Minibinder edits against a bacterial BsuPI domain protein

Target, a bacterial intracellular proteinase inhibitor BsuPI domain-containing protein: MLLLALLMGGLQEAGARPNPQALSARIEVREHTARAILFELRVRNDSGHRLTLALGGRPAYNVLVKRPDGTLIWEWQRGQIVQQILEYRSLDPGEELHFEATWKLVDARGRRVPAGEYLVHGVLNLEPPETLVTDSLRVRVAPAKRRRSAK

Starting design, a 65-residue minibinder: SKEQRKKIYEQAQELARIAAEKGITDEEEFKKFVRENYPDLGLNDEEFKYLMYYALKFFKRYNPQ

This is the structural model for those sequences.
Amino acid sequence: MLLLALLMGGLQEAGARPNPQALSARIEVREHTARAILFELRVRNDSGHRLTLALGGRPAYNVLVKRPDGTLIWEWQRGQIVQQILEYRSLDPGEELHFEATWKLVDARGRRVPAGEYLVHGVLNLEPPETLVTDSLRVRVAPAKRRRSAK
Amino acid sequence: SKEQRKKIYEQAQELARIAAEKGITDEEEFKKFVRENYPDLGLNDEEFKYLMYYALKFFKRYNPQ
């Protein structure tokens, strides 16, 4: 067993890391206006196999908006009618699910949030209690403009 | 029972959401918050373990690392 066998051994250990039986998820801004941010949650089958997912609810997704200190200020599902059912969806390798949610720059009470930075996560509810949560997406809300024109 | 477990599951979700809205992001602080609300929920010890299990799952949903 020469140097090449040791290199192959190390390579196999690193290769075991890219053997996911799992999904990947990301959330992105699709549109950002003075009054709203449109988010898109994308969930991709990275496992290399056809998967059948049990989705927890209809709709099964959520979007969370938090202050940098971690305080939850808004979540998309709070404004939705959610059926408490399992819904099955098959995904081929590399296939993506796409979900959209619009945040009107308001808190849970419907008040415009202060200008500043916010942290956003997408969530996909799988078979309870399992969930898939994206990394944090940082978004900036601009100060509200003062306008007196009757446009 | 299945209906009781569903009710506890929904209670766990609500507790985690309330804690998140209060800015509770520390796991030990969250466990304390759940314990403070346990007497108001009228749960026995087995039901409380079920509640805490799901409450921690929801807590992590609101506080991903």

The site on the target is built from strand residues L64, K66, E75, H121, V123, E130, T131 and V133, the loop residues D69 to L72, P128 and P129, and the helical R78. The binder meets it mainly through helix 1, helix 3 and the loops that follow them. Helix 1 lies against target L72, R78 and P128, while helix 3 and the tail cover target P129 and the strands.

All structures here are predicted, and all binding outcomes are computed from them, not measured. Each design is made from, and compared with, the best one so far, called the reference. Edits always name binder residues.

Design 1. E29K reverses a charge in helix 2, where the glutamate has no lasting contact with the target. The edit is predicted to be tolerated, with no clear gain or loss. The lysine also stays clear of the target, which probably explains why the sign of the charge matters so little. The starting design remains the reference.

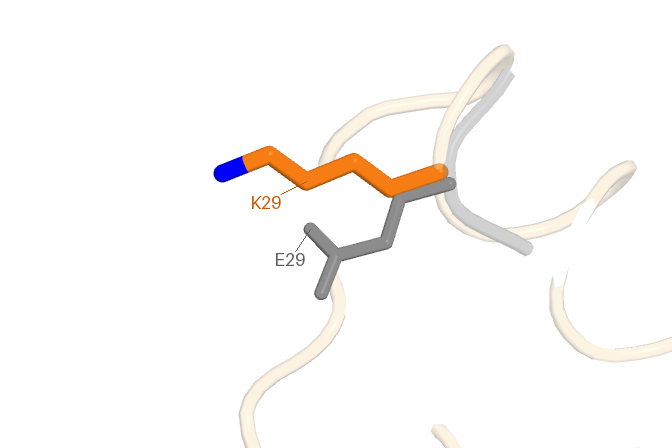
E29K, with no target residue near enough to draw; close-ups show the old side chain in gray, the new one in orange and any target residues in blue. Only one of the repeated predictions is pictured each time, with dashes for its possible hydrogen bonds; the discussion ignores those that don't recur across predictions.

Design 2. Q4R puts a positive charge near the start of helix 1, replacing a glutamine that does not engage the target. Computed binding stays about level, and the edit is not kept. Despite its greater reach, the arginine finds no steady partner, so this end of the helix appears to lie outside the interface.

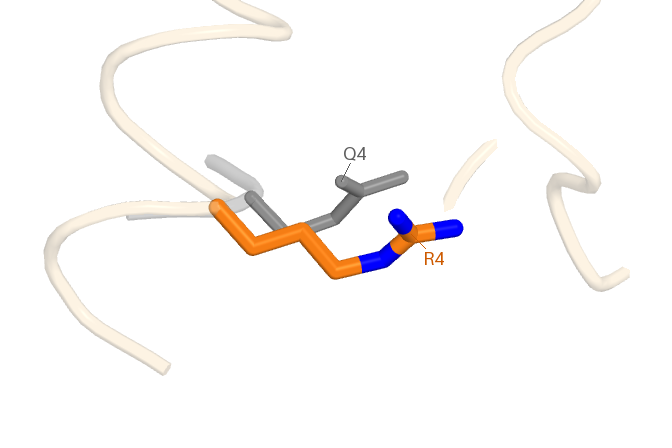
Q4R, with no target residue in drawing range.

Design 3. K60E reverses a charge in helix 3, at a lysine that makes no persistent target contact. Computed binding goes up. The glutamate makes no such contact either, but nearby binder Y62 now packs against target E75 as well as hydrogen bonding to it. Any benefit is presumably indirect: an acid among binder K57 and R61 could ease local repulsion and steady the end of the helix. K60E is carried forward in the new reference.

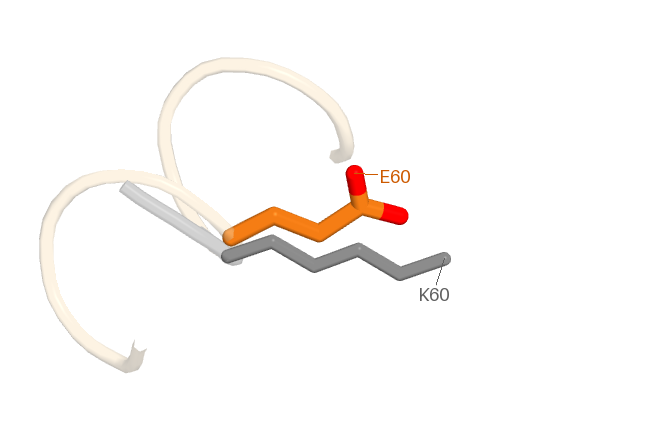
K60E, shown without target residues because none is close enough.

Design 4. P64M changes the proline in the binder's tail that rests on target H121 and V133. This is predicted to be severely damaging, and the complex can no longer be modelled with confidence. Methionine is hydrophobic too, but it is long and flexible, whereas the proline ring restrains the backbone. That restraint may be what holds the tail against the target strands.

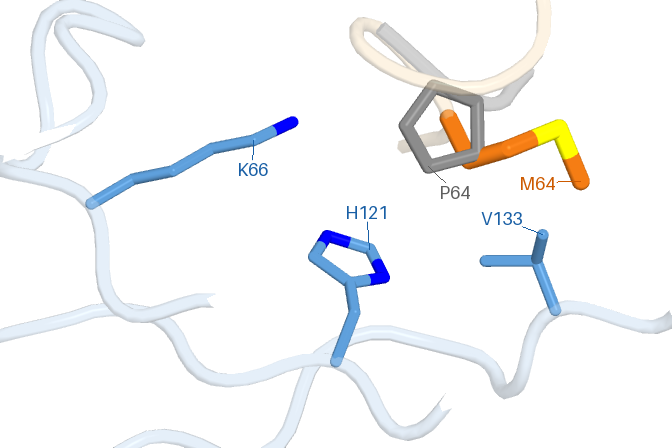
P64M beside target K66, H121 and V133.

Design 5. E29K is tried again, now with K60E present, and the helix 2 glutamate is still out of contact with the target. Computed binding is essentially unchanged. As before, the lysine forms no stable interaction across the interface, so this position seems indifferent to charge in both backgrounds. The edit is dropped.

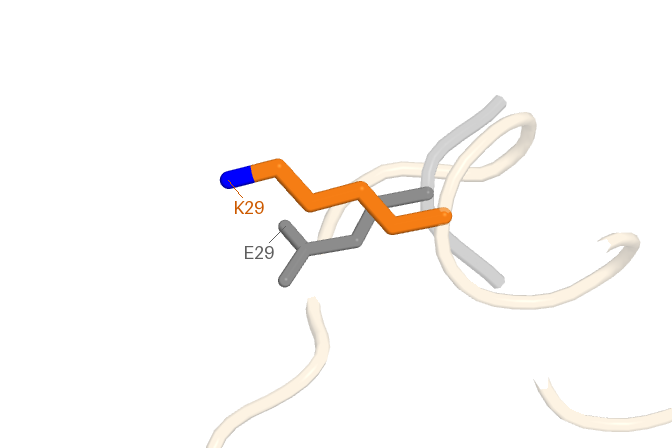
E29K on the K60E background, with no target residue near enough to show.

Design 6. P64L puts a branched hydrophobic side chain in place of the proline lying on target H121 and V133. Computed binding goes down sharply. Yet the leucine still packs on both residues and adds a backbone hydrogen bond to target K66. Elsewhere, binder E14 gains a salt bridge with target R78, and binder R17 packs against the same arginine. These contacts do not explain the loss. Together with P64M, the result suggests that proline's shape or rigidity matters more than hydrophobic contact alone.

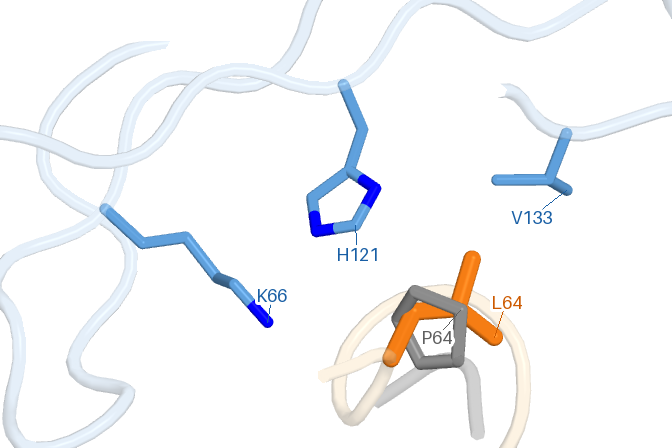
P64L with target K66, H121 and V133.

Design 7. N63S shortens the loop residue between binder Y62 and P64, an asparagine that only grazes target K66. The edit is predicted to be highly damaging, leaving no reliable binding arrangement. So light a contact hardly accounts for the drop. The asparagine may instead shape the turn out of helix 3, and so position its two neighbours on the target.

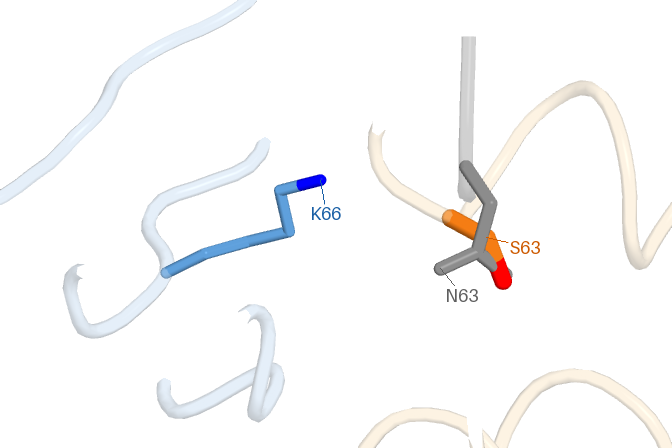
N63S laid onto the reference pose, next to target K66.

Design 8. A20E introduces a longer, acidic side chain in helix 1. The alanine packs on target L72, and the two residues also share a backbone-to-backbone hydrogen bond. Computed binding goes down steeply, and the binder's placement becomes uncertain. A backbone bond requires the chains to come very close, so there is probably little room for glutamate, and its charge is a poor match for a leucine surface.

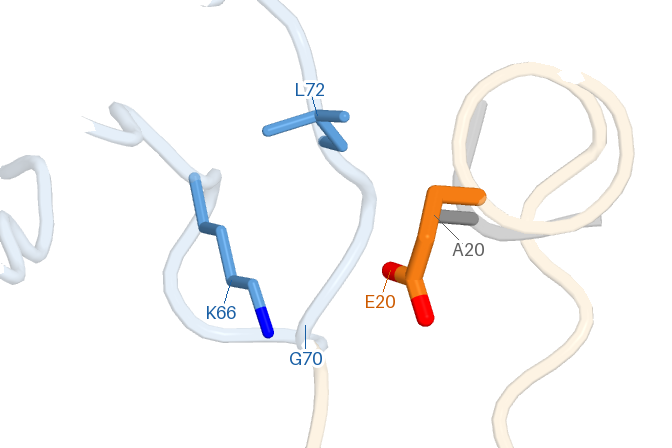
A20E among target K66, G70 and L72.

Design 9. Y53R exchanges an aromatic ring in helix 3 for a flexible, charged side chain. In the reference, the tyrosine makes only marginal contact with target P129. The edit is predicted to be damaging, though less so than those at positions 20, 63 and 64. The arginine has no steady contact with the target. Aromatic rings pack well against proline, so even this light touch may be useful, and arginine offers nothing evident in return.

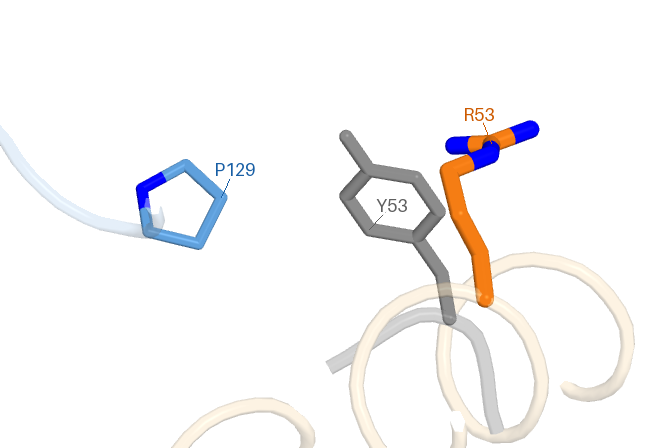
Y53R near target P129.

Design 10. G23K adds a long side chain in the loop after helix 1, where the glycine just brushes target T71. The predicted effect is very damaging, and no dependable docked structure emerges. Glycine can adopt backbone angles that are costly for other residues, and often does so at the end of a helix. Lysine may distort this turn or crowd the facing target loop.

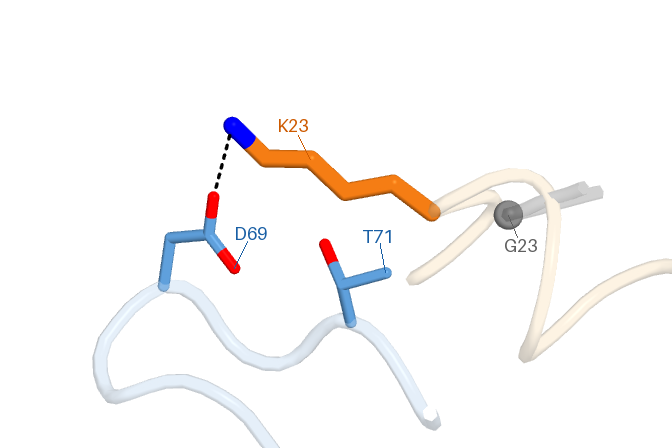
G23K alongside target D69 and T71.

Design 11. P64R places a long, positive side chain where proline covers target H121 and V133. Computed binding goes down by a wide margin, with no trustworthy model of the complex. A charge may sit badly near target K66 and V133, but two uncharged replacements also fare poorly. Loss of the compact, rigid ring is the explanation that fits all three, and P64 stays.

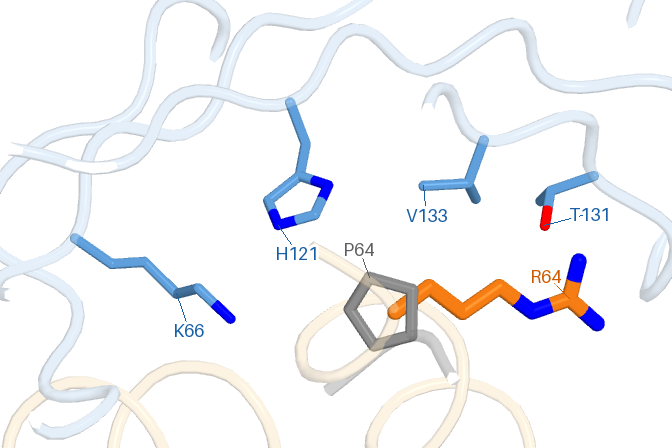
P64R laid onto the reference pose, with target K66, H121, T131 and V133.

Design 12. A20T makes a modest, uncharged enlargement of the alanine that packs on and backbone-bonds to target L72. It is predicted to be strongly damaging, and the binder has no well-defined position on the target. Charge therefore cannot be the whole difficulty at position 20. Threonine branches right beside the backbone, where extra bulk could obstruct the close approach to target L72.

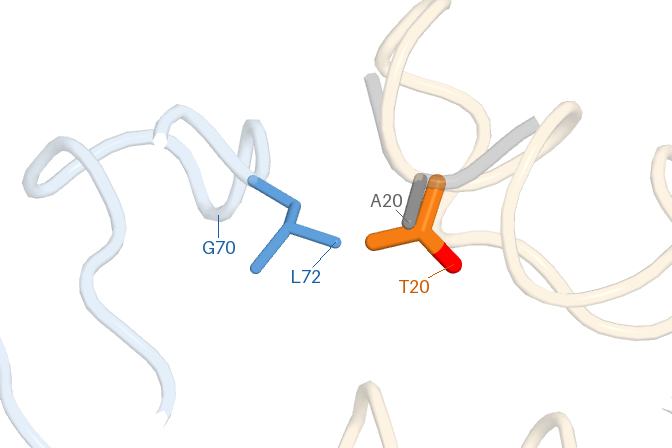
A20T next to target G70 and L72.

Design 13. Y62N replaces the aromatic residue at the end of helix 3 with a small amide. The tyrosine packs on target L64, L72 and E75, hydrogen bonds to E75, and makes a backbone hydrogen bond to target K66. A large fall in computed binding follows, and the prediction gives no convincing complex. Asparagine can form hydrogen bonds, but it probably has neither the surface to cover the two leucines nor the reach to meet the glutamate.

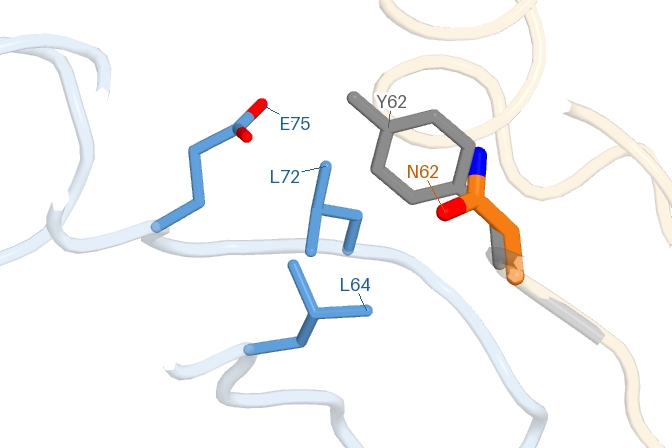
Y62N laid onto the reference pose, with target L64, L72 and E75.

Design 14. A20V offers a larger, purely hydrophobic side chain in place of the alanine against target L72. This edit is predicted to be heavily damaging, again without a credible bound structure. Valine should suit leucine chemically, so polarity is unlikely to be the common problem at this position. Glutamate, threonine and valine are all bulkier than alanine and less favorable in a helix, which points to a tight fit, local helix stability or both.

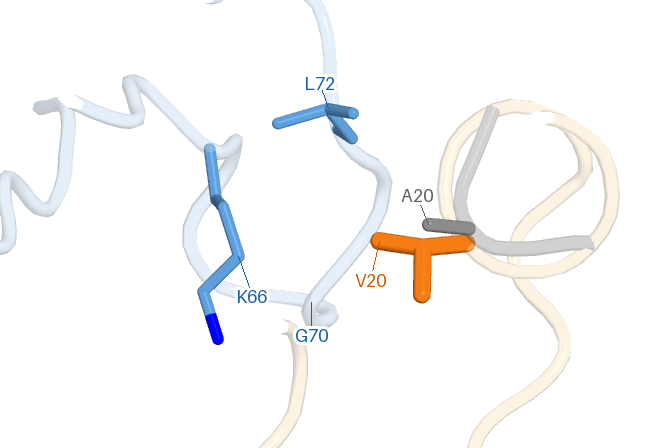
A20V laid onto the reference pose, among target K66, G70 and L72.

Design 15. E29A removes the charge and most of the side chain from the helix 2 glutamate, which has no regular target partner. The change is predicted to be tolerated, scarcely differing from the reference, and is not adopted. Alanine makes no steady contact either. With acidic, basic and small neutral residues all faring alike, position 29 appears to contribute little to recognition.

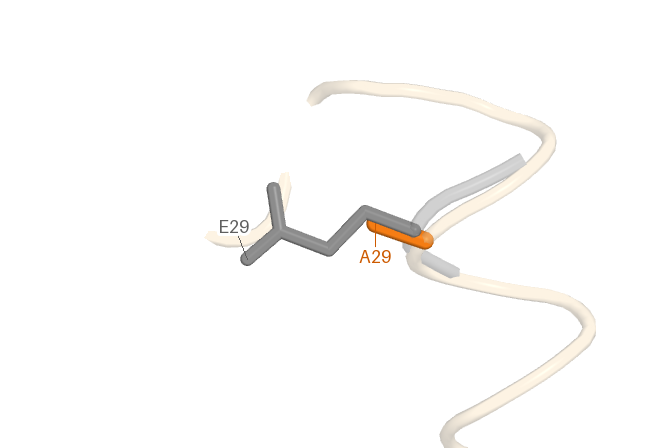
E29A, with no target residue close enough to include.

Design 16. R61M swaps a charged side chain in helix 3 for a hydrophobic one. In the reference, the arginine hydrogen bonds to target N125 and packs on target T131. The edit is predicted to be strongly advantageous. Methionine gives up the hydrogen bond, keeps the T131 contact and also packs on target V123. Elsewhere, binder K57 forms a salt bridge with target E130, and binder R17 packs on target R78. The valine and the threonine methyl group likely suit a flexible nonpolar chain better than a charge that must shed water, though the other new contacts may contribute. This design becomes the reference.

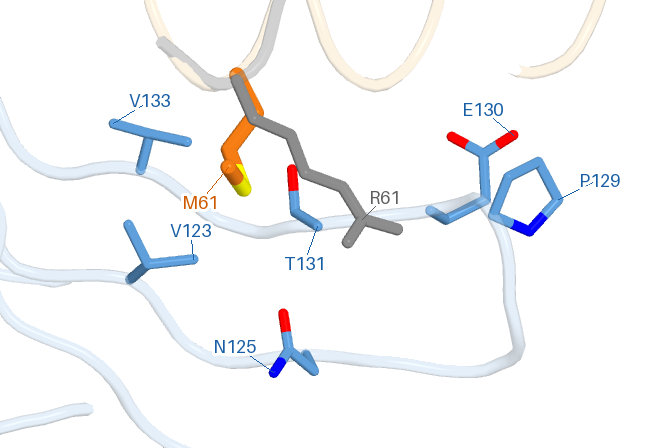
R61M with target V123, N125, P129, E130, T131 and V133.

The best design overall is K60E/R61M, which has a confidently predicted interface and far better computed binding than the starting design.

Final sequence: SKEQRKKIYEQAQELARIAAEKGITDEEEFKKFVRENYPDLGLNDEEFKYLMYYALKFFEMYNPQ

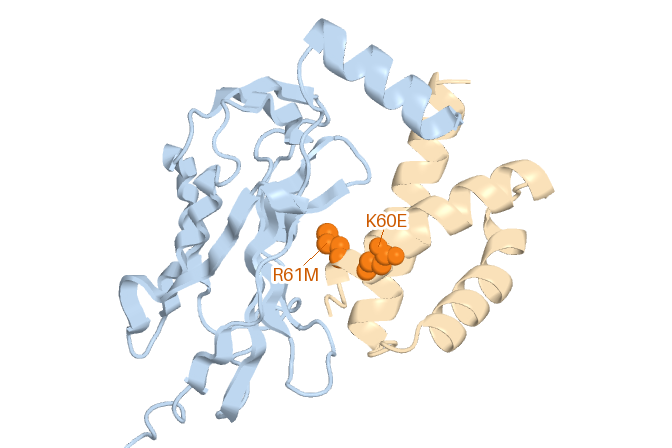
The whole final complex, with the target in pale blue, the binder in pale orange and the changed side chains, E60 and M61, as orange spheres.

For this target, the predictions favor a closely fitted segment at binder positions 61 to 64. That means methionine at 61 over target V123 and T131, tyrosine at 62 across target L64, L72 and E75, asparagine at 63 in the turn, and a rigid proline at 64 on target H121 and V133. On the helix 1 side, they favor the small alanine at 20 against target L72 and glycine at 23 in the following loop. Tyrosine is preferred to arginine at 53 beside target P129, and glutamate to lysine at 60, although that residue makes no steady target contact.

The final model also has binder Y9 on target P128, binder T25 on target G70, binder Y54 and K57 on target P129, and salt bridges from binder E21 to target R78 and from binder K57 to target E130. None of those binder positions is varied here, so their needs remain open. Positions 4 and 29 accept the edits tried without a predicted gain. The predictions argue against adding bulk at 20 or 23, shrinking the side chain at 62 or 63, and replacing the proline at 64, even with a residue that makes more contacts.